Sequence changes in a minibinder against an Enterobacterales heme-binding protein

The surface covered in this work belonged to a heme-binding protein from Enterobacterales. It was made of helical stretches and neighbouring loops, with a mixture of nonpolar, polar and charged residues. The binder was a helical miniprotein of 70 residues. All structures and outcomes here were computed rather than measured, and real binding may differ.

Target sequence: MKRIISCAILFSSMLSFTSTASGILTEKNLSLELADKLAQSAIQACSANNYNVAVTVVDRAGIPLVIKRMDNAGPHTVEASQMKAFTALTTKNPTENVMKNAQANAGAANLRDIPGFLLLAGGVPVKSGEEVVGAIGVGGAPGGHLDQQCALTALEKVLTK

Starting binder sequence: SVDRADLEAMREFYRETMGEEAAEFDEALDRVIDDGSQEALARLSQYFGGEEEADLEEWLRFFKRFEARR

Here is the predicted structure of the unmutated complex.
Amino acid sequence: MKRIISCAILFSSMLSFTSTASGILTEKNLSLELADKLAQSAIQACSANNYNVAVTVVDRAGIPLVIKRMDNAGPHTVEASQMKAFTALTTKNPTENVMKNAQANAGAANLRDIPGFLLLAGGVPVKSGEEVVGAIGVGGAPGGHLDQQCALTALEKVLTK
Amino acid sequence: SVDRADLEAMREFYRETMGEEAAEFDEALDRVIDDGSQEALARLSQYFGGEEEADLEEWLRFFKRFEARR
């Protein structure tokens, strides 16, 4: 009948872990080191197909961590890559999906008018589990889906191994 | 809604970014300029990750804003 005392000791130690910091969030964020690897890998994937692109990787707040422009990428590609990354981050969706939804859904059509948004394929969220921790945007391939494929190849190569 | 001046500016833009692969894009663009058919527009729109005129219009909206700041 003295095994009931051992349960009270375990109960006391479990209560000592309750947090008192209720007003402060802890959030995952993309590091510069990982952003640089993602950007370089996306460039390599596009370069392998002879596409001249710019790549932007933003953190969880939508702030650019890395911008890389290939030597022959057109001058517009930098801004396009930034806007695609920002769009993917903010919506938490690939910009291809945002584009298709805006075309199919009158209630979403005006998303294209939000400053900094670009509703063209080539922007992809960066996730840690289910949490969006950043985004990558690619501009300059001869189609937004080809831009997106460079980003997806980079994510698979860098994050899944 | 898409005029010839916009299409010619787009041609120059694509030549700067695509290099040798621009030839197929140039052909698709020429078909839009020459006949303006929905098939020609749909073919050109594939270069923007879309299948419809709306994708081309979104690209042209971006392109015009970029050009206006030069």

Each step applied one or more changes to the running best and was compared with it. The starting design held that role first, although it could not be placed on the target with confidence.

Step 1 combined p.Phe13Asn in helix 1 with p.Ala54Thr in helix 4, and was predicted to be neutral. Both changes made the binder more polar. Neither the parent nor the variant had a reliable placement, so there were no contacts to compare. The starting design was kept.

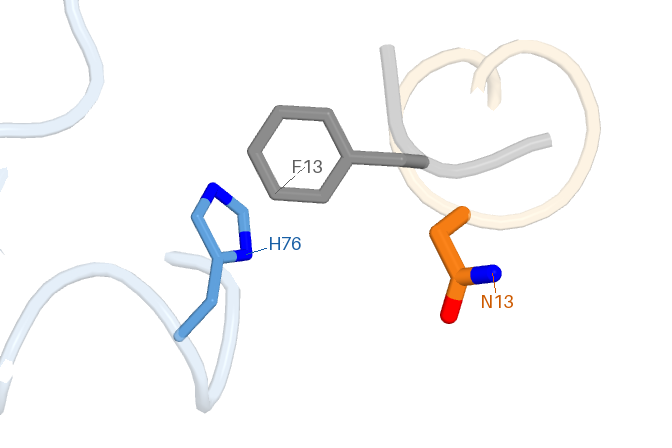
The change p.Phe13Asn, with the old side chain in gray, the new one in orange and target His76 in blue. Throughout, dashed lines are the polar contacts of just the one model drawn; the discussion ignores those that don't recur across predictions.

Step 2 made p.Phe13Trp, p.Phe62Ile and p.Phe66Leu, giving a variant inferior by the score. A ring in helix 1 grew, and two rings in helix 4 became smaller aliphatic groups. Placement remained uncertain, so contacts could not explain the decline. The changes were dropped.

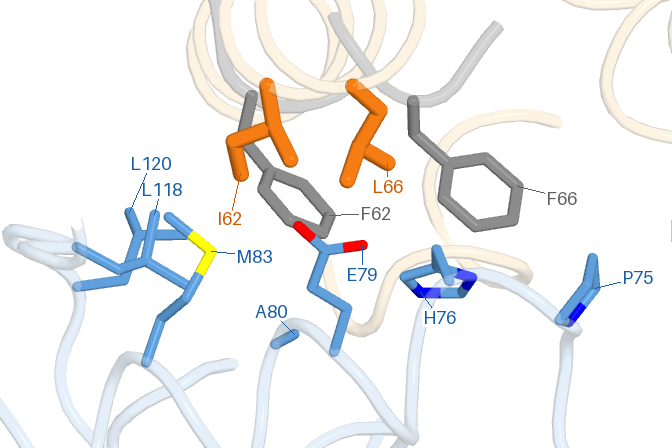
The changes p.Phe62Ile and p.Phe66Leu near target Pro75, His76, Glu79 and Met83.

In step 3, p.Tyr47Trp and p.Phe48Ser left the design about level by the score. They enlarged one aromatic side chain in helix 3 and made its neighbour small and polar. The binder still had no dependable position, and the start remained the running best.

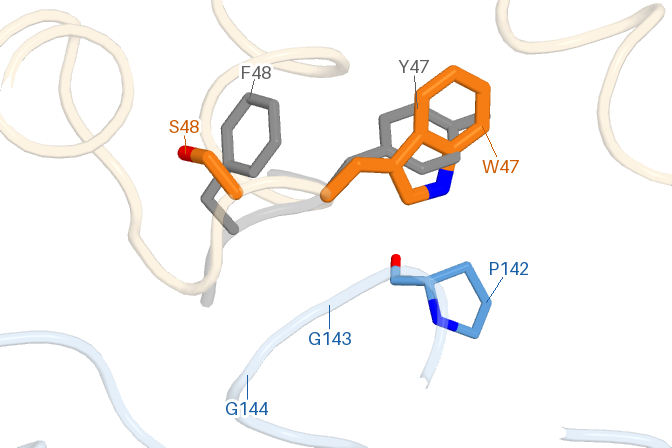
The changes p.Tyr47Trp and p.Phe48Ser beside target Pro142, Gly143 and Gly144.

Step 4 joined p.Tyr47Trp to p.Gly49Ile and p.Phe66Gln, and yielded a poorer predicted binder. A flexible loop glycine became branched, and a nonpolar ring in helix 4 became an amide. With no trustworthy complex, the cause stayed open, and the variant was set aside.

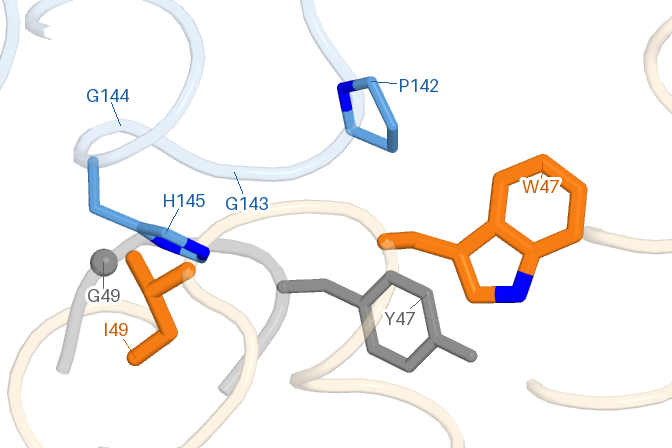
The changes p.Gly49Ile and p.Tyr47Trp with the target stretch from Pro142 to His145.

Step 5 introduced p.Phe13Met, p.Gln46Met and p.Glu58Gln, and the result was far superior by the score. The binder now had a well-defined position. In helix 1, its Met13 lay against target Pro75 and His76, while Met46 in helix 3 only grazed the target from Pro142 to Gly144. In helix 4, Gln58 rested against target Arg112, Leu118 and Leu119, and hydrogen bonded to the Leu119 backbone. Flexible methionine may have fitted the proline and histidine rings more easily than phenylalanine, but this step could not apportion credit. All three changes entered the running best.

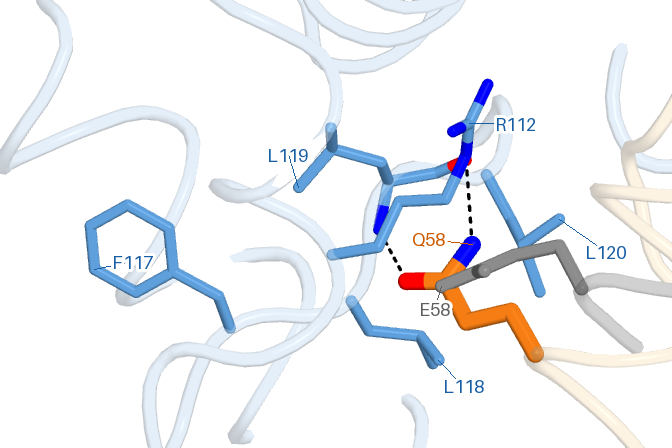
The change p.Glu58Gln among target Arg112, Leu118 and Leu119.

Step 6, the reversion p.Met46Gln, was predicted to be beneficial. Where methionine had brushed the target, binder Gln46 formed a backbone-to-backbone hydrogen bond with target Gly144. That bond used no side-chain atoms, so glutamine probably helped indirectly, perhaps by letting helix 3 settle differently. The previous gain therefore seemed to have come from position 13, position 58 or both. Gln46 was carried forward.

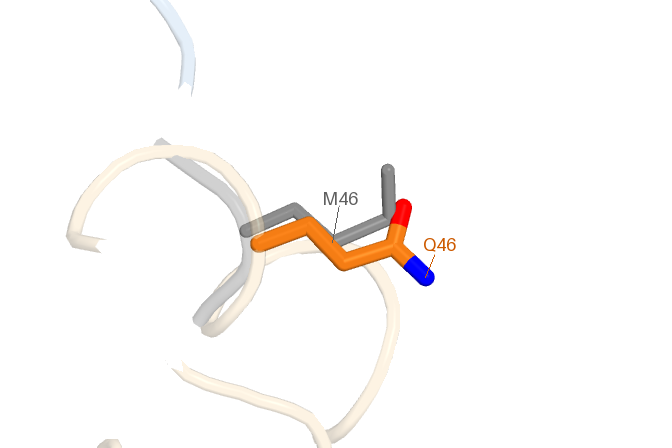
The change p.Met46Gln, with no target residue near enough to be drawn.

Step 7 tested p.Asp55Trp, which gave a far poorer predicted binder. Asp55, in binder helix 4, had leaned on target Met99 and hydrogen bonded to target Gln103. With tryptophan there, the binder could no longer be placed reliably. Either the bulky ring or the missing carboxylate could have been responsible, and Asp55 stayed.

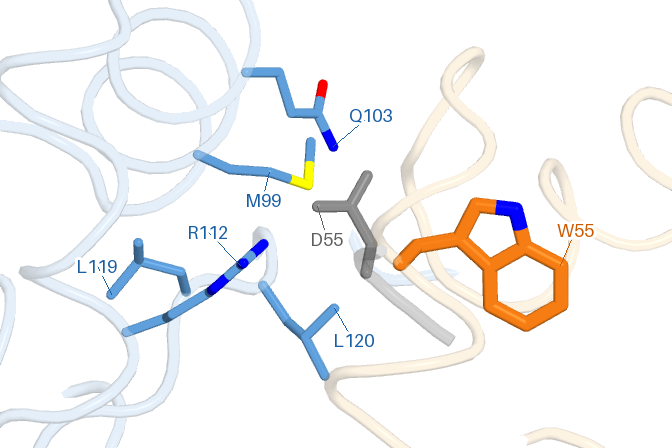
The change p.Asp55Trp near target Met99, Gln103 and Arg112.

Step 8 tested p.Asp55Ala, which was predicted to be strongly deleterious. The placement again became uncertain. Alanine is too small to crowd its neighbours, so the simplest explanation covering both variants was the loss of aspartate itself, including its bond to target Gln103. The running best was unchanged.

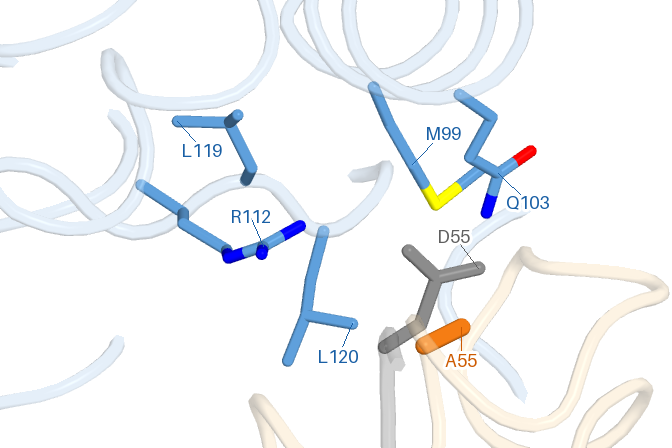
The change p.Asp55Ala near target Met99, Gln103 and Arg112.

With p.Glu21Val and p.Gln58Leu, step 9 was far inferior by the score. In binder helix 2, Val21 met target Pro142 as glutamate had. Leu58 still lay against target Arg112 and Leu119 and traded Leu118 for Leu120, but the hydrogen bond to the Leu119 backbone was gone. Leucine resembles glutamine in size yet has no polar group to offer, so that bond was the likelier cost, though the changes were not separated. Neither was kept.

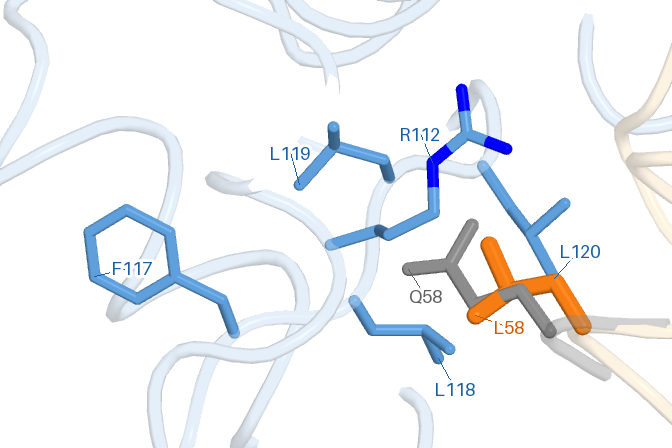
The change p.Gln58Leu with target Arg112, Leu118, Leu119 and Leu120.

Step 10 brought together p.Thr17Ala, p.Glu21Lys and p.Trp59Leu, producing a much poorer predicted binder with no reliable placement. Binder Thr17 had only skimmed target Asn52, Asn72 and Gly74, and Glu21 had rested on target Pro142. Trp59, in helix 4, had spanned target His76, Ala80 and Leu120. Leucine plausibly covered too little of that largely nonpolar patch, although the charge reversal at position 21 or the loss of threonine may have contributed. All three were discarded.

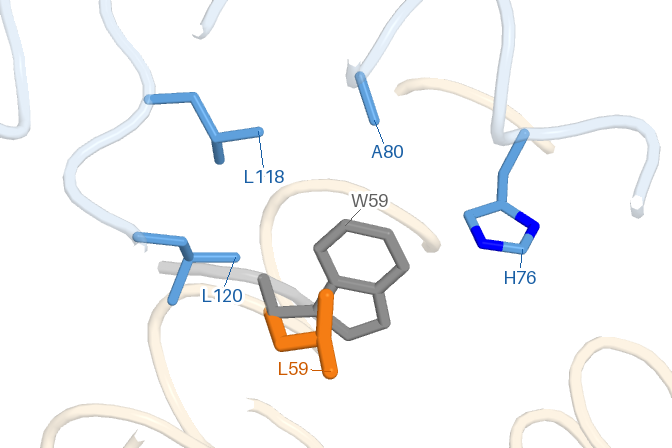
The change p.Trp59Leu facing target His76, Ala80, Leu118 and Leu120.

Step 11 paired p.Thr17Tyr with p.Tyr47Trp and gave a better predicted binder. In place of threonine's light contact, Tyr17 in helix 1 lay along target Ala73, Gly74 and Pro75, compact residues that can leave room for a flat ring. Binder Trp47 kept tyrosine's contact with target Pro142 and added a main-chain hydrogen bond to the backbone of target Gly143. Together these gains apparently outweighed the loss of contact between binder Met18 and target Pro142. This variant became the running best.

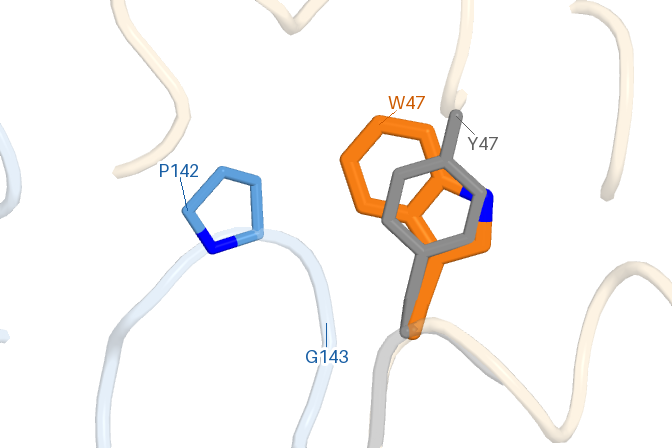
The change p.Tyr47Trp beside target Pro142 and Gly143.

Step 12 made the reversions p.Met13Phe, p.Trp47Tyr and p.Gln58Glu, which together were predicted to be deleterious. Binder Phe13 still met target Pro75 and His76, while Tyr47 lost the bond to target Gly143. Glu58 kept the bond to target Leu119 and formed a salt bridge with target Arg112. Elsewhere, binder Arg61 lost its salt bridge to target Asp113 and came close to the similarly charged Arg112. Binder Glu51 lost a hydrogen bond to target Gln103, and Trp59 parted from target Ala80, though Met18 regained target Pro142. The new salt bridge thus came with losses around it, and the variant was dropped.

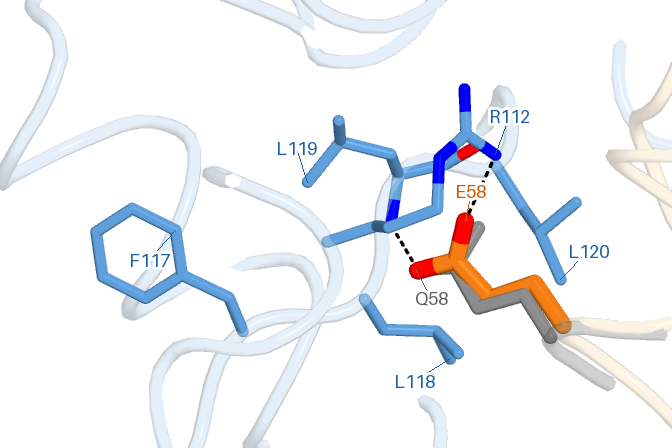
The change p.Gln58Glu among target Arg112, Leu118 and Leu119.

Step 13 used only p.Trp47Tyr and p.Gln58Glu, and was about even by the score. Binder Glu58 preserved the bond to the target Leu119 backbone, which leucine had been unable to do. The links from binder positions 47, 51 and 61 to target Gly143, Gln103 and Asp113, respectively, disappeared again, at little net cost. Comparison with step 12 pointed to Phe13 as the liability there, even though it touched the same target residues as methionine. The running best retained Trp47 and Gln58.

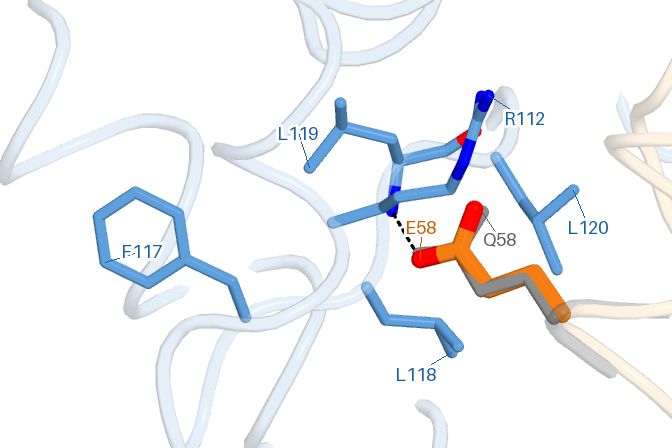
The change p.Gln58Glu with target Arg112 and the loop from Phe117 to Leu120.

In step 14, p.Tyr14Thr and p.Glu52Asn made the design superior by the score. Tyr14 in binder helix 1 had both touched and hydrogen bonded to target His76, whereas threonine kept the contact without the bond. In the binder loop, Asn52 only brushed target Gln103, against which glutamate had rested. These lighter contacts did not explain the improvement. Both changes were carried forward.

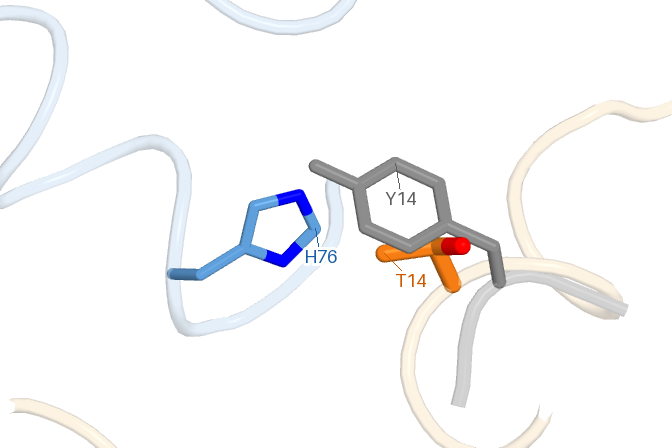
The change p.Tyr14Thr next to target His76.

Step 15 applied p.Tyr17Ala and p.Trp47Tyr, and the product was a poorer predicted binder. Binder Ala17 lost target Pro75 and made only glancing contacts with target Asn52, Asn72, Ala73, Gly74 and Gly140. Tyr47 again lacked the bond to target Gly143, and binder Met18 returned to target Pro142. Since Tyr47 had been tolerated in step 13, albeit in a different background, removing the ring at position 17 was the more probable cause. The running best stood.

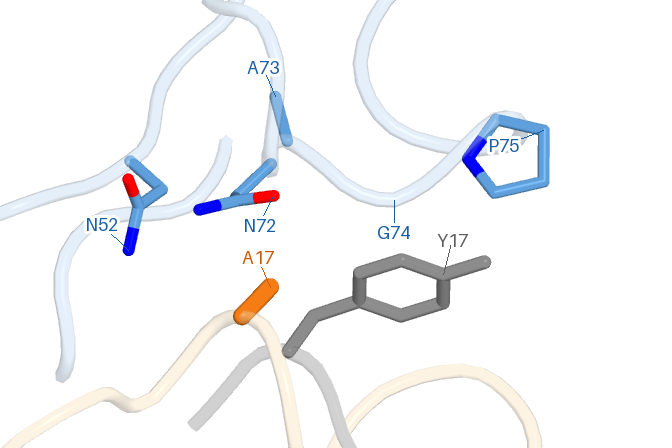
The change p.Tyr17Ala near target Asn52, Asn72, Ala73, Gly74 and Pro75.

Step 16, comprising p.Gly50Leu and p.Ala54Leu, was predicted to be highly deleterious. Gly50 in the binder loop had just reached target Met99 and Leu120, and Ala54 in helix 4 had just reached target Arg112. With two leucines, no dependable complex emerged. A light contact need not mean spare room: the larger side chains may have collided with the target, or the loop may have needed glycine's flexibility. Neither change was adopted.

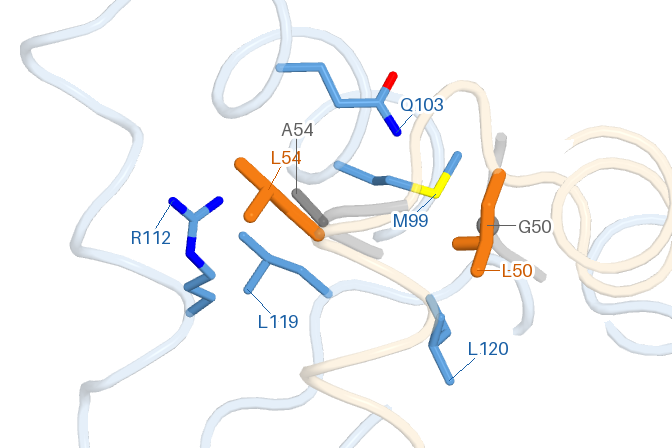
The changes p.Gly50Leu and p.Ala54Leu near target Met99, Arg112 and Leu120.

Step 17 combined p.Trp47Tyr, p.Gly49Val and p.Gly50Ile, and was much inferior by the score. The binder's position again became uncertain. Its Gly49 had made a backbone-to-backbone hydrogen bond with target Ala121, next to the close approach of Gly50. Valine and isoleucine branch near the main chain and restrict its shape, which may have prevented that fit. Steps 4 and 16 were consistent with this reading, although no glycine was replaced alone. The variant was discarded.

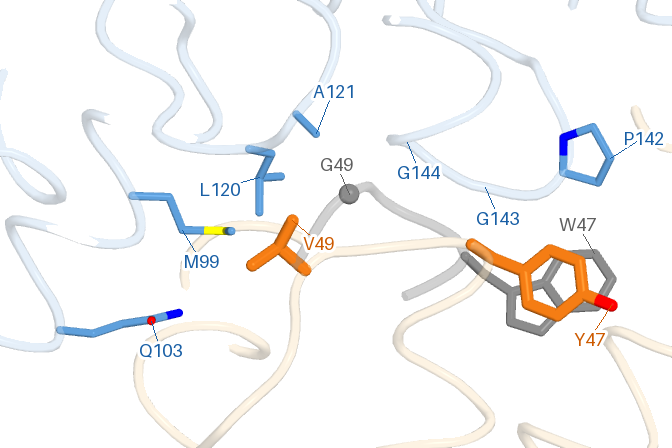
The changes p.Gly49Val and p.Trp47Tyr, laid onto the earlier design's pose, with target Leu120, Ala121, Pro142 and Gly143.

Step 18 made p.Gln46Leu, p.Asp55Gln and p.Phe66Ser, giving a far poorer predicted binder. Binder Leu46 preserved the backbone bond to target Gly144. Gln55 kept target Met99 and Gln103 and reached Leu120, but lacked the salt bridge that Asp55 by now made with target Arg112. Ser66 replaced a ring lying on target Pro75 and His76 with a hydrogen bond to target Glu79. Binder Gln58 also lost contact with Arg112, while binder Asn52 gained a hydrogen bond to target Gln103. The new bonds apparently could not replace the lost charge and aromatic surface, though no single change was isolated. None was kept.

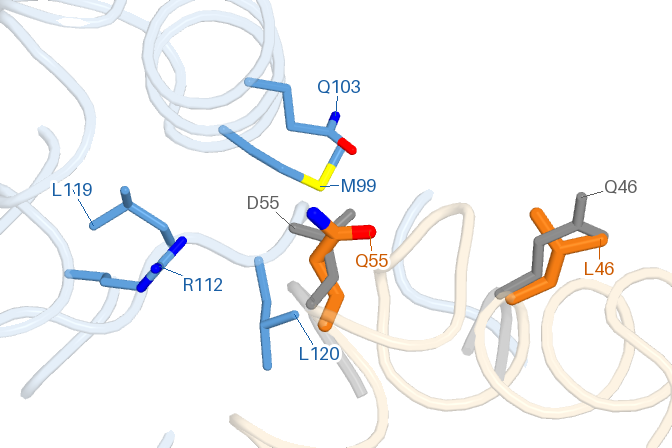
The changes p.Asp55Gln and p.Gln46Leu with target Met99, Gln103, Arg112 and Leu120.

The best design overall was the one from step 14. It was a far better predicted binder than the start and had a confidently modelled interface. It differed from the start by p.Phe13Met, p.Tyr14Thr, p.Thr17Tyr, p.Tyr47Trp, p.Glu52Asn and p.Glu58Gln.

Final binder sequence: SVDRADLEAMREMTREYMGEEAAEFDEALDRVIDDGSQEALARLSQWFGGENEADLEQWLRFFKRFEARR

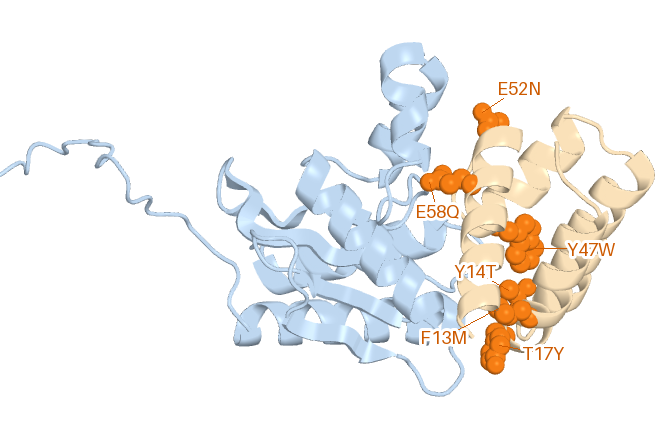
The whole final complex, with the target in pale blue, the binder in pale orange and side chains that differ from the start as orange spheres.

The predictions favored broad, mostly nonpolar cover of the target from Ala73 to Met83. On the binder, that meant methionine rather than phenylalanine at 13, a tyrosine ring at 17, and the aromatic Trp59, Phe62 and Phe66, with the small Thr14 alongside. Support for these rings came from contacts and combined changes. Against target Pro142 lay binder Glu21 and an aromatic residue at 47, where tryptophan added a backbone bond but tyrosine appeared tolerable.

Around target Gln103, Arg112 and Leu119, the predictions favored specific polar groups. The clearest case was aspartate at binder position 55, able both to accept a hydrogen bond and to pair with arginine. Position 58 suited glutamine or glutamate, which could bond to the target backbone. Binder Glu51, Arg61 and Arg69 made salt bridges with target Lys100, Asp113 and Glu79, respectively, though these positions were never varied.

The predictions also favored a close main-chain approach to target Ala121, Gly143 and Gly144, with glutamine at binder position 46, glycines at 49 and 50, and a small residue at 54. They argued against adding bulk in that loop, replacing Asp55, making position 58 nonpolar, or shrinking the aromatic side chains that covered the target around His76.